The target was the iron ABC transporter ATP-binding protein FetA, from Erwiniaceae.

Target sequence: MNALPPLLQVREVSFVRQGKTLLAPVSFELHRGEFLWLTGPSGAGKTTLLKIIASLLEPTGGEVLFHGQPIVALKPEPYRQRVSCVFQTPQLFGRTVCDNLSLPYQIRQQAVDLQHLGRELRRVNLSEEMLDKSVEQLSGGEKQRVALLRHLQFPPEILLLDEISSALDEANKLTVQTIINQQVSNGVAAIWISHDSHEAEDGRRRITLRPDGQEGRHGSA

Starting binder sequence: QDEEDEKEYKKIYEMLMKALKKRVKEYNGDASDEEAEEAEEFFAEVIQYLDLLRDFMRRRREERRQ

Structure prediction before any mutation:
């Protein structure tokens, strides 16, 4: 049991849009250095939940607390630096891979070390020469890995991962999982959405979301 | 150095805003649920970096006044 206070508390969080329940109420806590699989069928609200935790979508019901504070009471700009979301469809900016990996450094007024960025690319099985490659020439799997690396240059306290390996072969999926595991071992808390049940059956903590309100006691006609 | 930093921030801001404006022009109210979700994820990604940029620009202005 973790005796420290939770980093994140999700309390009866739900979301309804136009009369349709997109996320049934869910509750859980997350601690520093903890990994959590978030599973469930398509439409069960997994991505909606991540957006709510990232303060990118207001819940219809319930609340999210970060370090014991309701996130609605926090300034969004500092919060989003501490809680980062990597989406399934990566969005790359500028012209080149280098533009994207340099972006977090440039915004923070820190020097860009191109040799370091080249080593980062090798960590995800990409060549260092890719720094100069146009983002429009990247495969989906290459875009996923570049977007992930961009978020990891300055790791958040909570990393929210939405199907970030969907375009990868199995060897690259394992490589990405290893990188995330290293972040978690360094104290980052992670929530990872996966539709692949084999991926999520590694014995680690998981929460399975259910679609709206239909599951009750069996035996009714 | 201050001028160089200010030019770099403006360049980054313009890049992010250009991406946002381009996506807004492509989005319309008849989009499918899938298209709408992809647009929301795009906006969320841009917003994360715009927030970061705004925070550091504000801090830099405050430092110059002190």
């Amino acid at each position: 049991m973790n005796a420290l206070p939770p980093l994140l508390q999700v309390r009866e969080v739900s979301f309804v849009r136009q009369g349709k329940t997109l996320l049934a109420p869910v509750s859980f806590e997350l601690h520093r250095g903890e990994f959590l699989w978030l599973t469930g069928p398509s439409g069960a609200g997994k991505t909606t939940l991540l957006k709510i935790i990232a303060s990118l979508l207001e819940p219809t019901g319930g609340e999210v607390l970060f370090h014991g504070q309701p996130i609605v009471a926090l300034k969004p700009e500092p919060y989003r630096q501490r809680v980062s979301c990597v989406f399934q469809t990566p969005q790359l900016f500028g012209r080149t891979v280098c533009d994207n990996l340099s972006l977090p450094y440039q915004i923070r007024q820190q020097a860009v070390d191109l040799q370091h960025l080249g080593r980062e690319l090798r960590r995800v099985n990409l060549s260092e020469e890719m720094l100069d490659k146009s983002v429009e020439q990247l495969s989906g799997g290459e875009k996923q890995r570049v977007a992930l690396l961009r978020h990891l240059q300055f790791p958040p306290e909570i990393l929210l991962l939405d199907e970030i390996s969907s375009a990868l072969d199995e060897a690259n999926k394992l490589t990405v999982q290893t990188i995330i595991n290293q972040q978690v071992s360094n104290g980052v808390a992670a929530i990872w959405i996966s539709h692949d049940s084999h991926e999520a059956e590694d014995g680690r903590r998981r929460i399975t979301l259910r679609p709206d309100g239909q599951e009750g006691r069996h035996g009714s006609a | 150095q201050d001028e160089e930093d200010e030019k770099e921030y403006k360049k980054i801001y313009e890049m992010l805003m250009k991406a946002l404006k381009k996506r807004v022009k492509e989005y319309n109210g008849d989009a499918s649920d899938e298209e709408a979700e992809e647009a929301e994820e795009f906006f969320a990604e841009v917003i994360q970096y715009l927030d970061l940029l705004r925070d550091f620009m504000r801090r830099r202005r405050e430092e110059r006044r002190q």

All structures and effects on binding described here were computed predictions, not measurements.

The first candidate carried E45->L in the binder's second helix, and the mutation was predicted to be tolerated, with no clear gain or loss. The glutamate had lain against target Q91 and F93, forming a salt bridge with R150 and a hydrogen bond to H151. Leucine kept the packing but lost both polar links, while binder Q48 gained a hydrogen bond to the backbone of target R80. The charge thus seemed dispensable as long as the packing survived. The parent sequence stayed as it was.

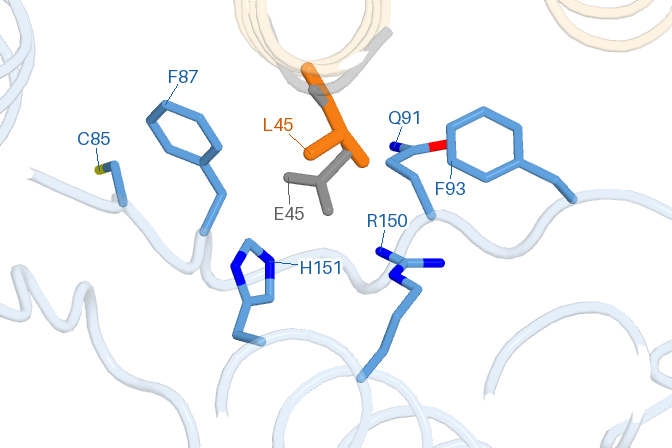
E45->L among target F87, Q91, F93, R150 and H151, with the old side chain in gray, the new one in orange and target residues in blue. Dashes in these pictures mark polar contacts in a single prediction; the text follows the consensus of the predictions, so the two can differ.

Y49->D, one turn along the same helix, was predicted to be damaging. The tyrosine had rested among target F93, L103, I107, R150 and H151 and hydrogen-bonded to R150. With aspartate, the binder could not be placed reliably. Although an acid might seem a good partner for arginine, this short, charged side chain probably could not replace a ring in so hydrophobic a setting. Y49 was retained.

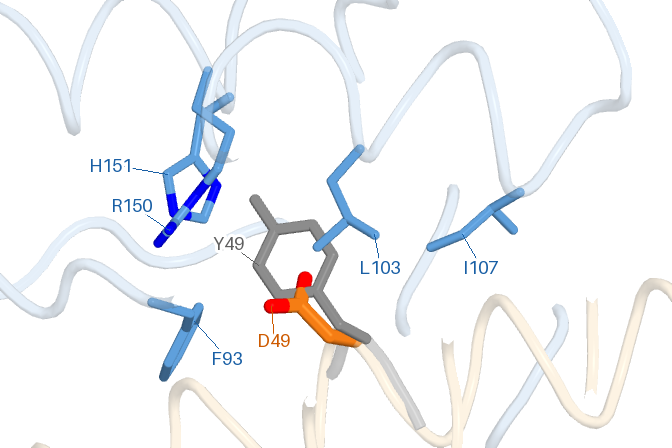
Y49->D with target F93, L103, I107, R150 and H151.

The next candidate combined D51->I, R54->I, D55->H and F56->Q in the second helix. Together they were predicted to be neutral, and none was carried forward. I51 still touched target E77, without the aspartate's like-charge conflict, but gave up the salt bridge to target R80. I54 and H55 made no lasting contact, so the hydrogen bond from D55 to target Q81 disappeared. Q56 only grazed target I107, whereas F56 had leaned on target R108, and binder R60 lost its hydrogen bond to target Q109. Relief of the repulsion may have offset these losses, but the individual effects could not be separated.

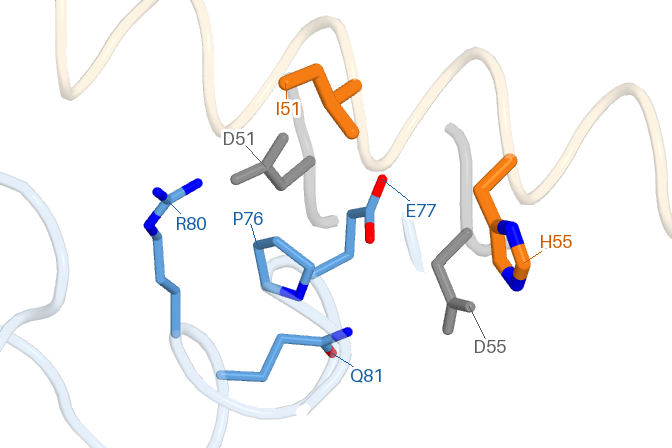
D51->I and D55->H with target P76, E77, R80 and Q81.

A44->D, in the second helix, was predicted to be highly advantageous. Alanine had sat against target L56 and F87, and aspartate preserved both contacts while adding a salt bridge to target K51. Its neighbors also engaged more closely: binder E41 hydrogen-bonded to the backbone of target T89, binder E45 met target F87, and binder I47 met target L56. The hydrogen bond between binder R60 and target Q109 was lost. The likely benefit was a complementary charge gained at no cost in local packing. This candidate became the parent sequence.

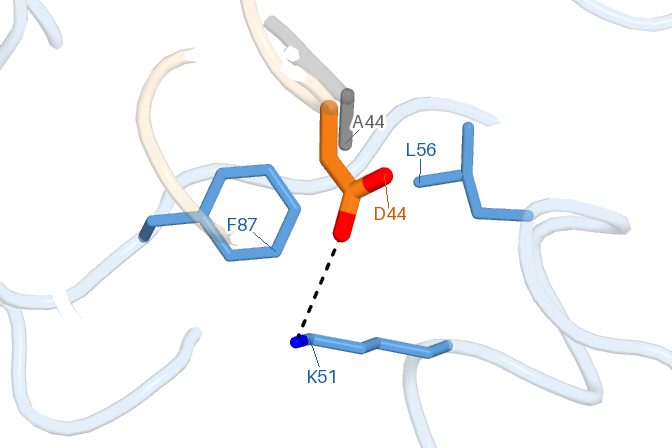
A44->D with target K51, L56 and F87.

Two residues along, V46->L was predicted to be advantageous and joined D44 in the parent sequence. Valine had packed against target F93, whereas leucine only brushed it, so the contacts did not explain the gain. Leucine generally suits a helix better than the beta-branched valine does, and it may have steadied the binder itself.

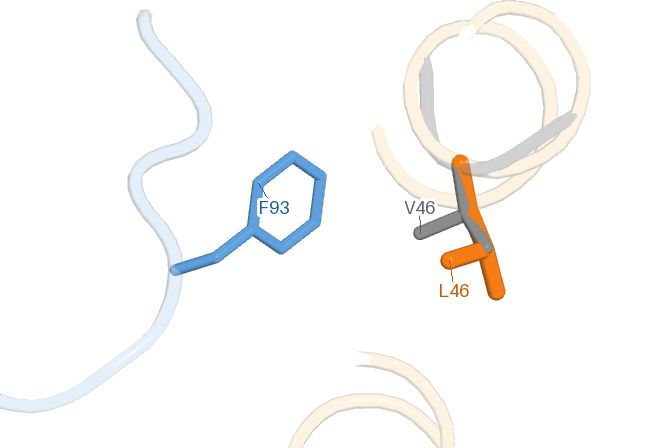
V46->L beside target F93.

For L52->S, also in the second helix, the predicted effect was severely damaging. Leucine had covered target R80, Q81 and I107, and with serine the model found no dependable arrangement of the complex. In this sequence background, a small polar side chain apparently could not make up for the nonpolar surface removed. The mutation was set aside.

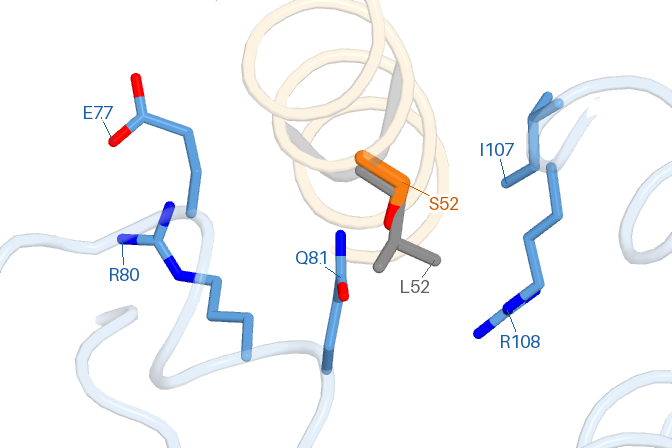
L52->S with target R80, Q81, I107 and R108.

In the first helix, D5->E was predicted to be tolerated but of no real benefit. Aspartate had both touched and hydrogen-bonded to target Q109, and the longer glutamate kept the contact without the bond. Elsewhere, binder R58 gained a salt bridge to target E77, which may have balanced the loss. The parent sequence kept D5.

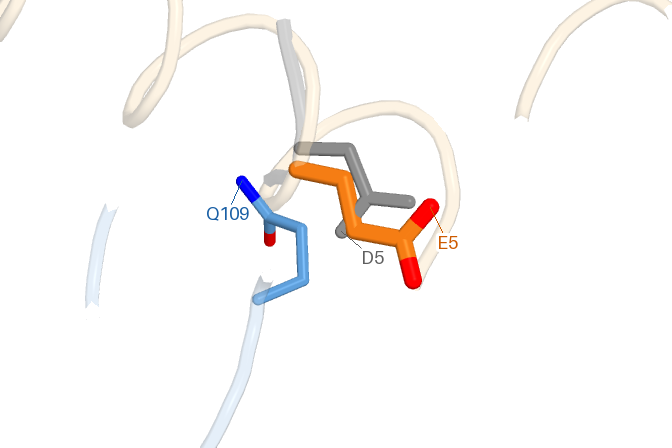
D5->E beside target Q109.

D44->W, in the second helix, was predicted to be strongly damaging and was not kept. Tryptophan still lay against target L56 and F87, but it could not form the salt bridge with K51. Binder I47 and Q48 both lost contact with target L56, and Q48 also left target R80. Taken together, the alanine, aspartate and tryptophan variants suggested that this site rewarded a compact acid, and that a bulky ring displaced neighboring residues from the target.

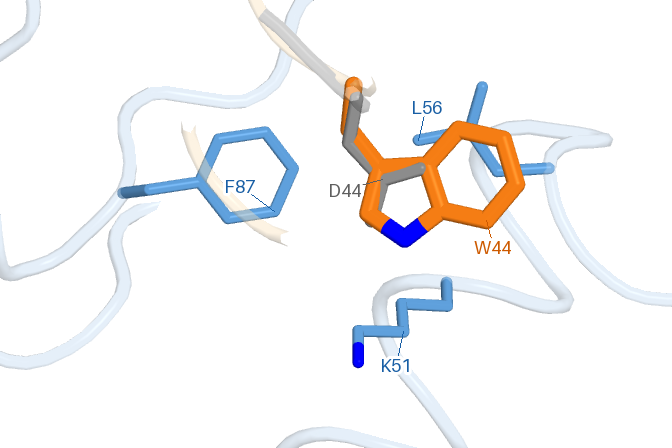
D44->W with target K51, L56 and F87.

Another candidate paired E8->R and Y9->R in the first helix with E38->Q and I47->K in the second. The set was predicted to be tolerated without improvement, leaving the parent sequence unchanged. R8 reached target Q106 and Q109, where glutamate had only skimmed Q106, but R9 lost the tyrosine's packing and hydrogen bond to Q109. Q38 settled against target T89, which E38 had scarcely met. K47 maintained the contact with target L56 while bringing a positive charge near target R80. In addition, binder I12 gained target L103, binder D5 lost target Q109, and binder R54 lost a salt bridge to target E77. The gains and losses plausibly cancelled.

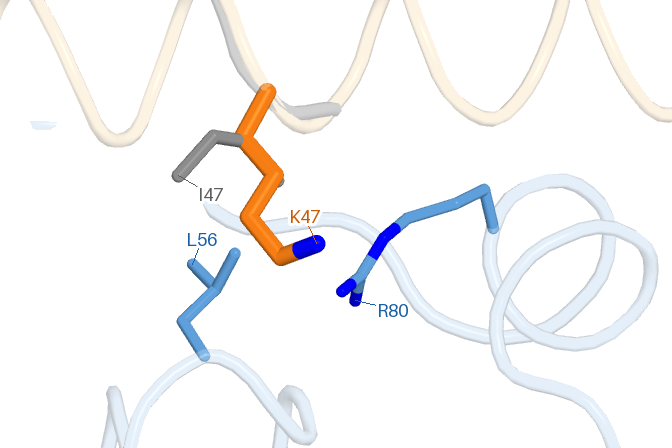
I47->K with target L56 and R80.

The second-helix mutation D51->T was predicted to be damaging, so D51 stayed. Threonine still touched target E77 and R80 and removed the like-charge conflict with E77, but it offered R80 a hydrogen bond in place of a salt bridge. Binder Q48 and L52 also lost target R80, and binder D55 lost target P78. Because isoleucine had been tolerated here alongside other mutations, the charge did not appear essential in every setting, and the loosening of nearby contacts may have contributed.

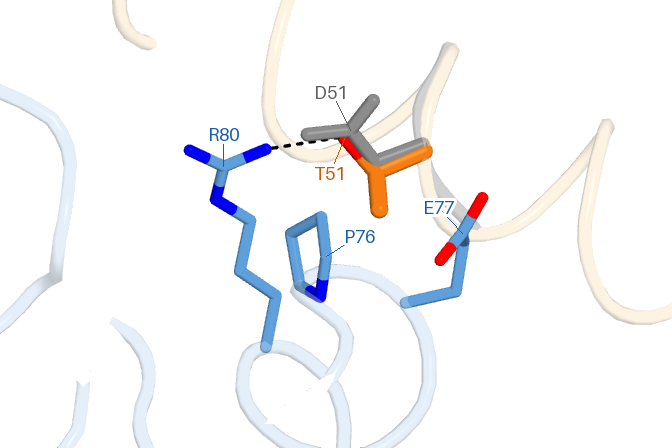
D51->T with target P76, E77 and R80.

Farther along that helix, F56->D was predicted to be very damaging and was discarded. The phenylalanine ring had spread across target Q81, I107 and R108, whereas aspartate made only glancing contact with I107, R108 and Q109. Binder D5 also lost its hold on target Q109. Glutamine had been tolerated at position 56 in a combined candidate, so loss of the ring might not have been the whole cause. Placing a short, strongly hydrated acid beside target I107 may have carried a further cost.

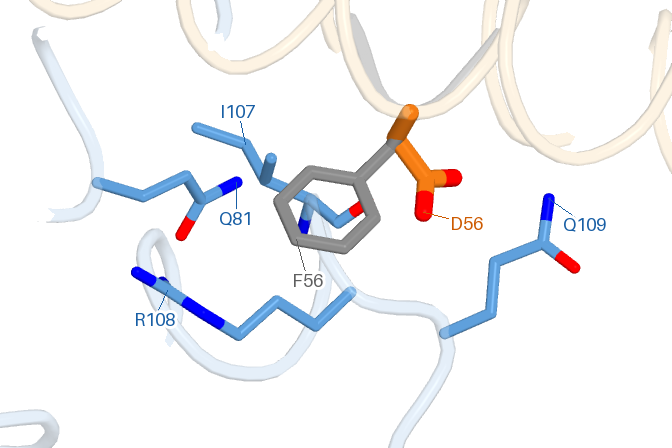
F56->D with target Q81, I107, R108 and Q109.

E40->A, E41->Q, D44->N and E45->R were introduced together in the second helix, with a predicted effect that was heavily damaging. In the parent sequence, E40 and D44 had paired with target K51, E41 had hydrogen-bonded to target T89, and E45 had engaged target R150 and H151. The candidate had no trustworthy binding geometry and was dropped. Removing this acidic cluster and pointing an arginine toward target R150 probably spoiled the charge complementarity, although no single mutation could be blamed.

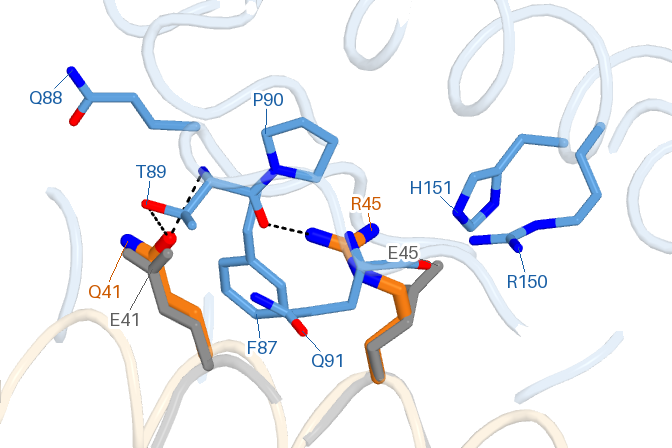
E45->R and E41->Q with target F87, T89, Q91, R150 and H151.

A candidate bearing E40->D, E41->A, E45->F and Y49->F on the same helix was predicted to be severely damaging. Its position on the target was uncertain, so only the old contacts offered clues. The mutations shortened an acid that had reached target K51 and removed the side-chain groups that had bonded to target T89, R150 and H151. Leucine alone had been tolerated at binder position 45, so the cause may have been the cumulative loss of polar partners or the bulk of F45. The parent sequence was retained.

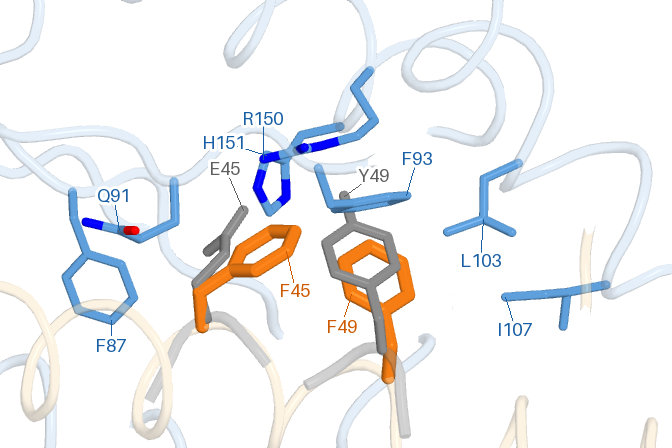
E45->F and Y49->F with target F87, F93, L103, R150 and H151.

The combination of A19->S in the first helix with D51->S, L52->S and R54->K in the second was predicted to be advantageous, and it became the parent sequence. Where alanine had hardly reached target F93, S19 packed against it and hydrogen-bonded to the backbone of target G94. S51 stayed against target E77 and R80, shedding the repulsion from the former and exchanging the salt bridge to the latter for a hydrogen bond. S52 no longer covered target R80, but kept contact with I107 and hydrogen-bonded to Q81. K54 preserved the salt bridge to target E77 and added packing there.

Around these sites, binder M15 gained target D99, binder I47 replaced Q48 against target R80, and binder D55 lost its hydrogen bond to target Q81. Binder E26 came near the like-charged target E136. Notably, L52->S had been predicted to be severely damaging alone, so its effect evidently depended on the accompanying mutations. Which of the four supplied the benefit remained unresolved.

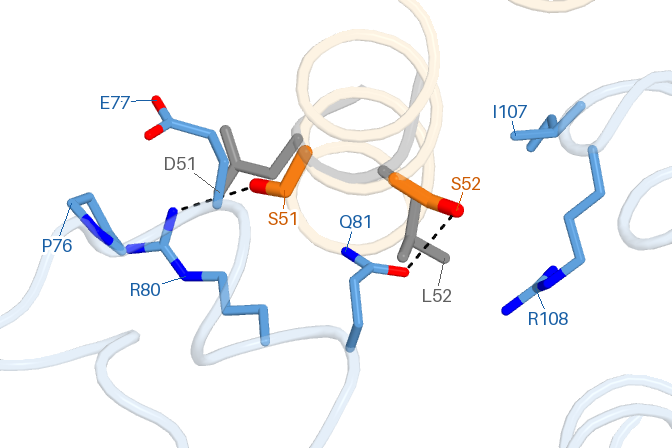
D51->S and L52->S with target E77, R80, Q81 and I107.

I47->P, within the second helix, was predicted to be profoundly damaging and was not adopted. Isoleucine had rested on target L56 and R80, and the proline variant yielded no reliable model of the complex. Lysine had been tolerated here in a combined candidate, which pointed to the backbone as the likely problem. Proline lacks the amide hydrogen needed for helical hydrogen bonding, and it probably distorted the helix that carried most of the interface.

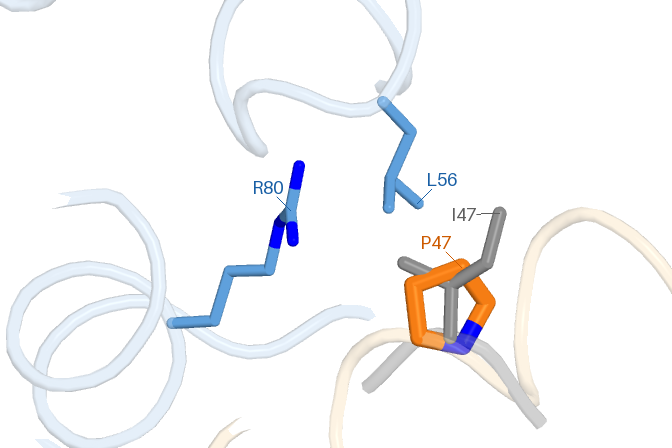
I47->P with target L56 and R80.

The best design overall contained A19->S, A44->D, V46->L, D51->S, L52->S and R54->K. It was predicted to bind far better than the starting sequence, and its interface was modelled with confidence.

Final binder sequence: QDEEDEKEYKKIYEMLMKSLKKRVKEYNGDASDEEAEEAEEFFDELIQYLSSLKDFMRRRREERRQ

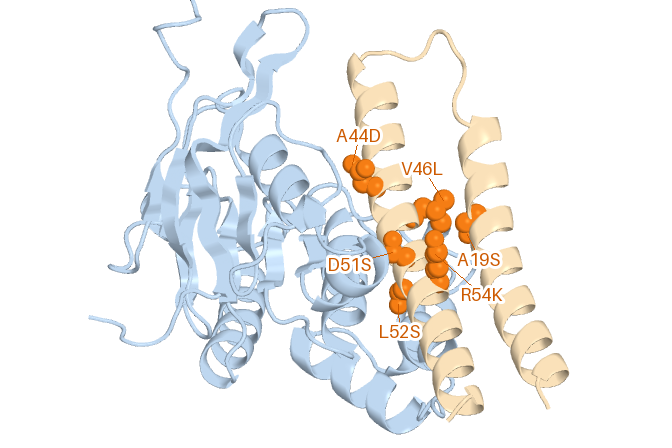
The whole final complex, with the target in pale blue, the binder in pale orange and the side chains that differ from the start as orange spheres.

The predictions favored a binder whose second helix combined acidic side chains with closely fitted hydrophobic ones. The clearest preference was for a compact acid at binder position 44, paired with target K51 and resting on L56 and F87. Aromatic residues were favored over aspartate at binder position 49, where tyrosine met target F93, L103 and R150, and at position 56, where phenylalanine met target Q81, I107 and R108. Binder position 45 accepted glutamate or leucine against target Q91 and F93, and position 46 did better with leucine than with valine.

On the first helix, I12, M15 and L16 supplied nonpolar contacts with target I107, L103 and F93, although they were never varied. Serines at binder positions 19, 51 and 52, hydrogen-bonded to target G94, R80 and Q81, were favored as a group with lysine at 54. The predictions disfavored tryptophan at 44, proline at 47, aspartate at 49 or 56, threonine at 51 or serine at 52 as lone mutations, and wholesale replacement of the polar side chains facing target K51, T89 and R150.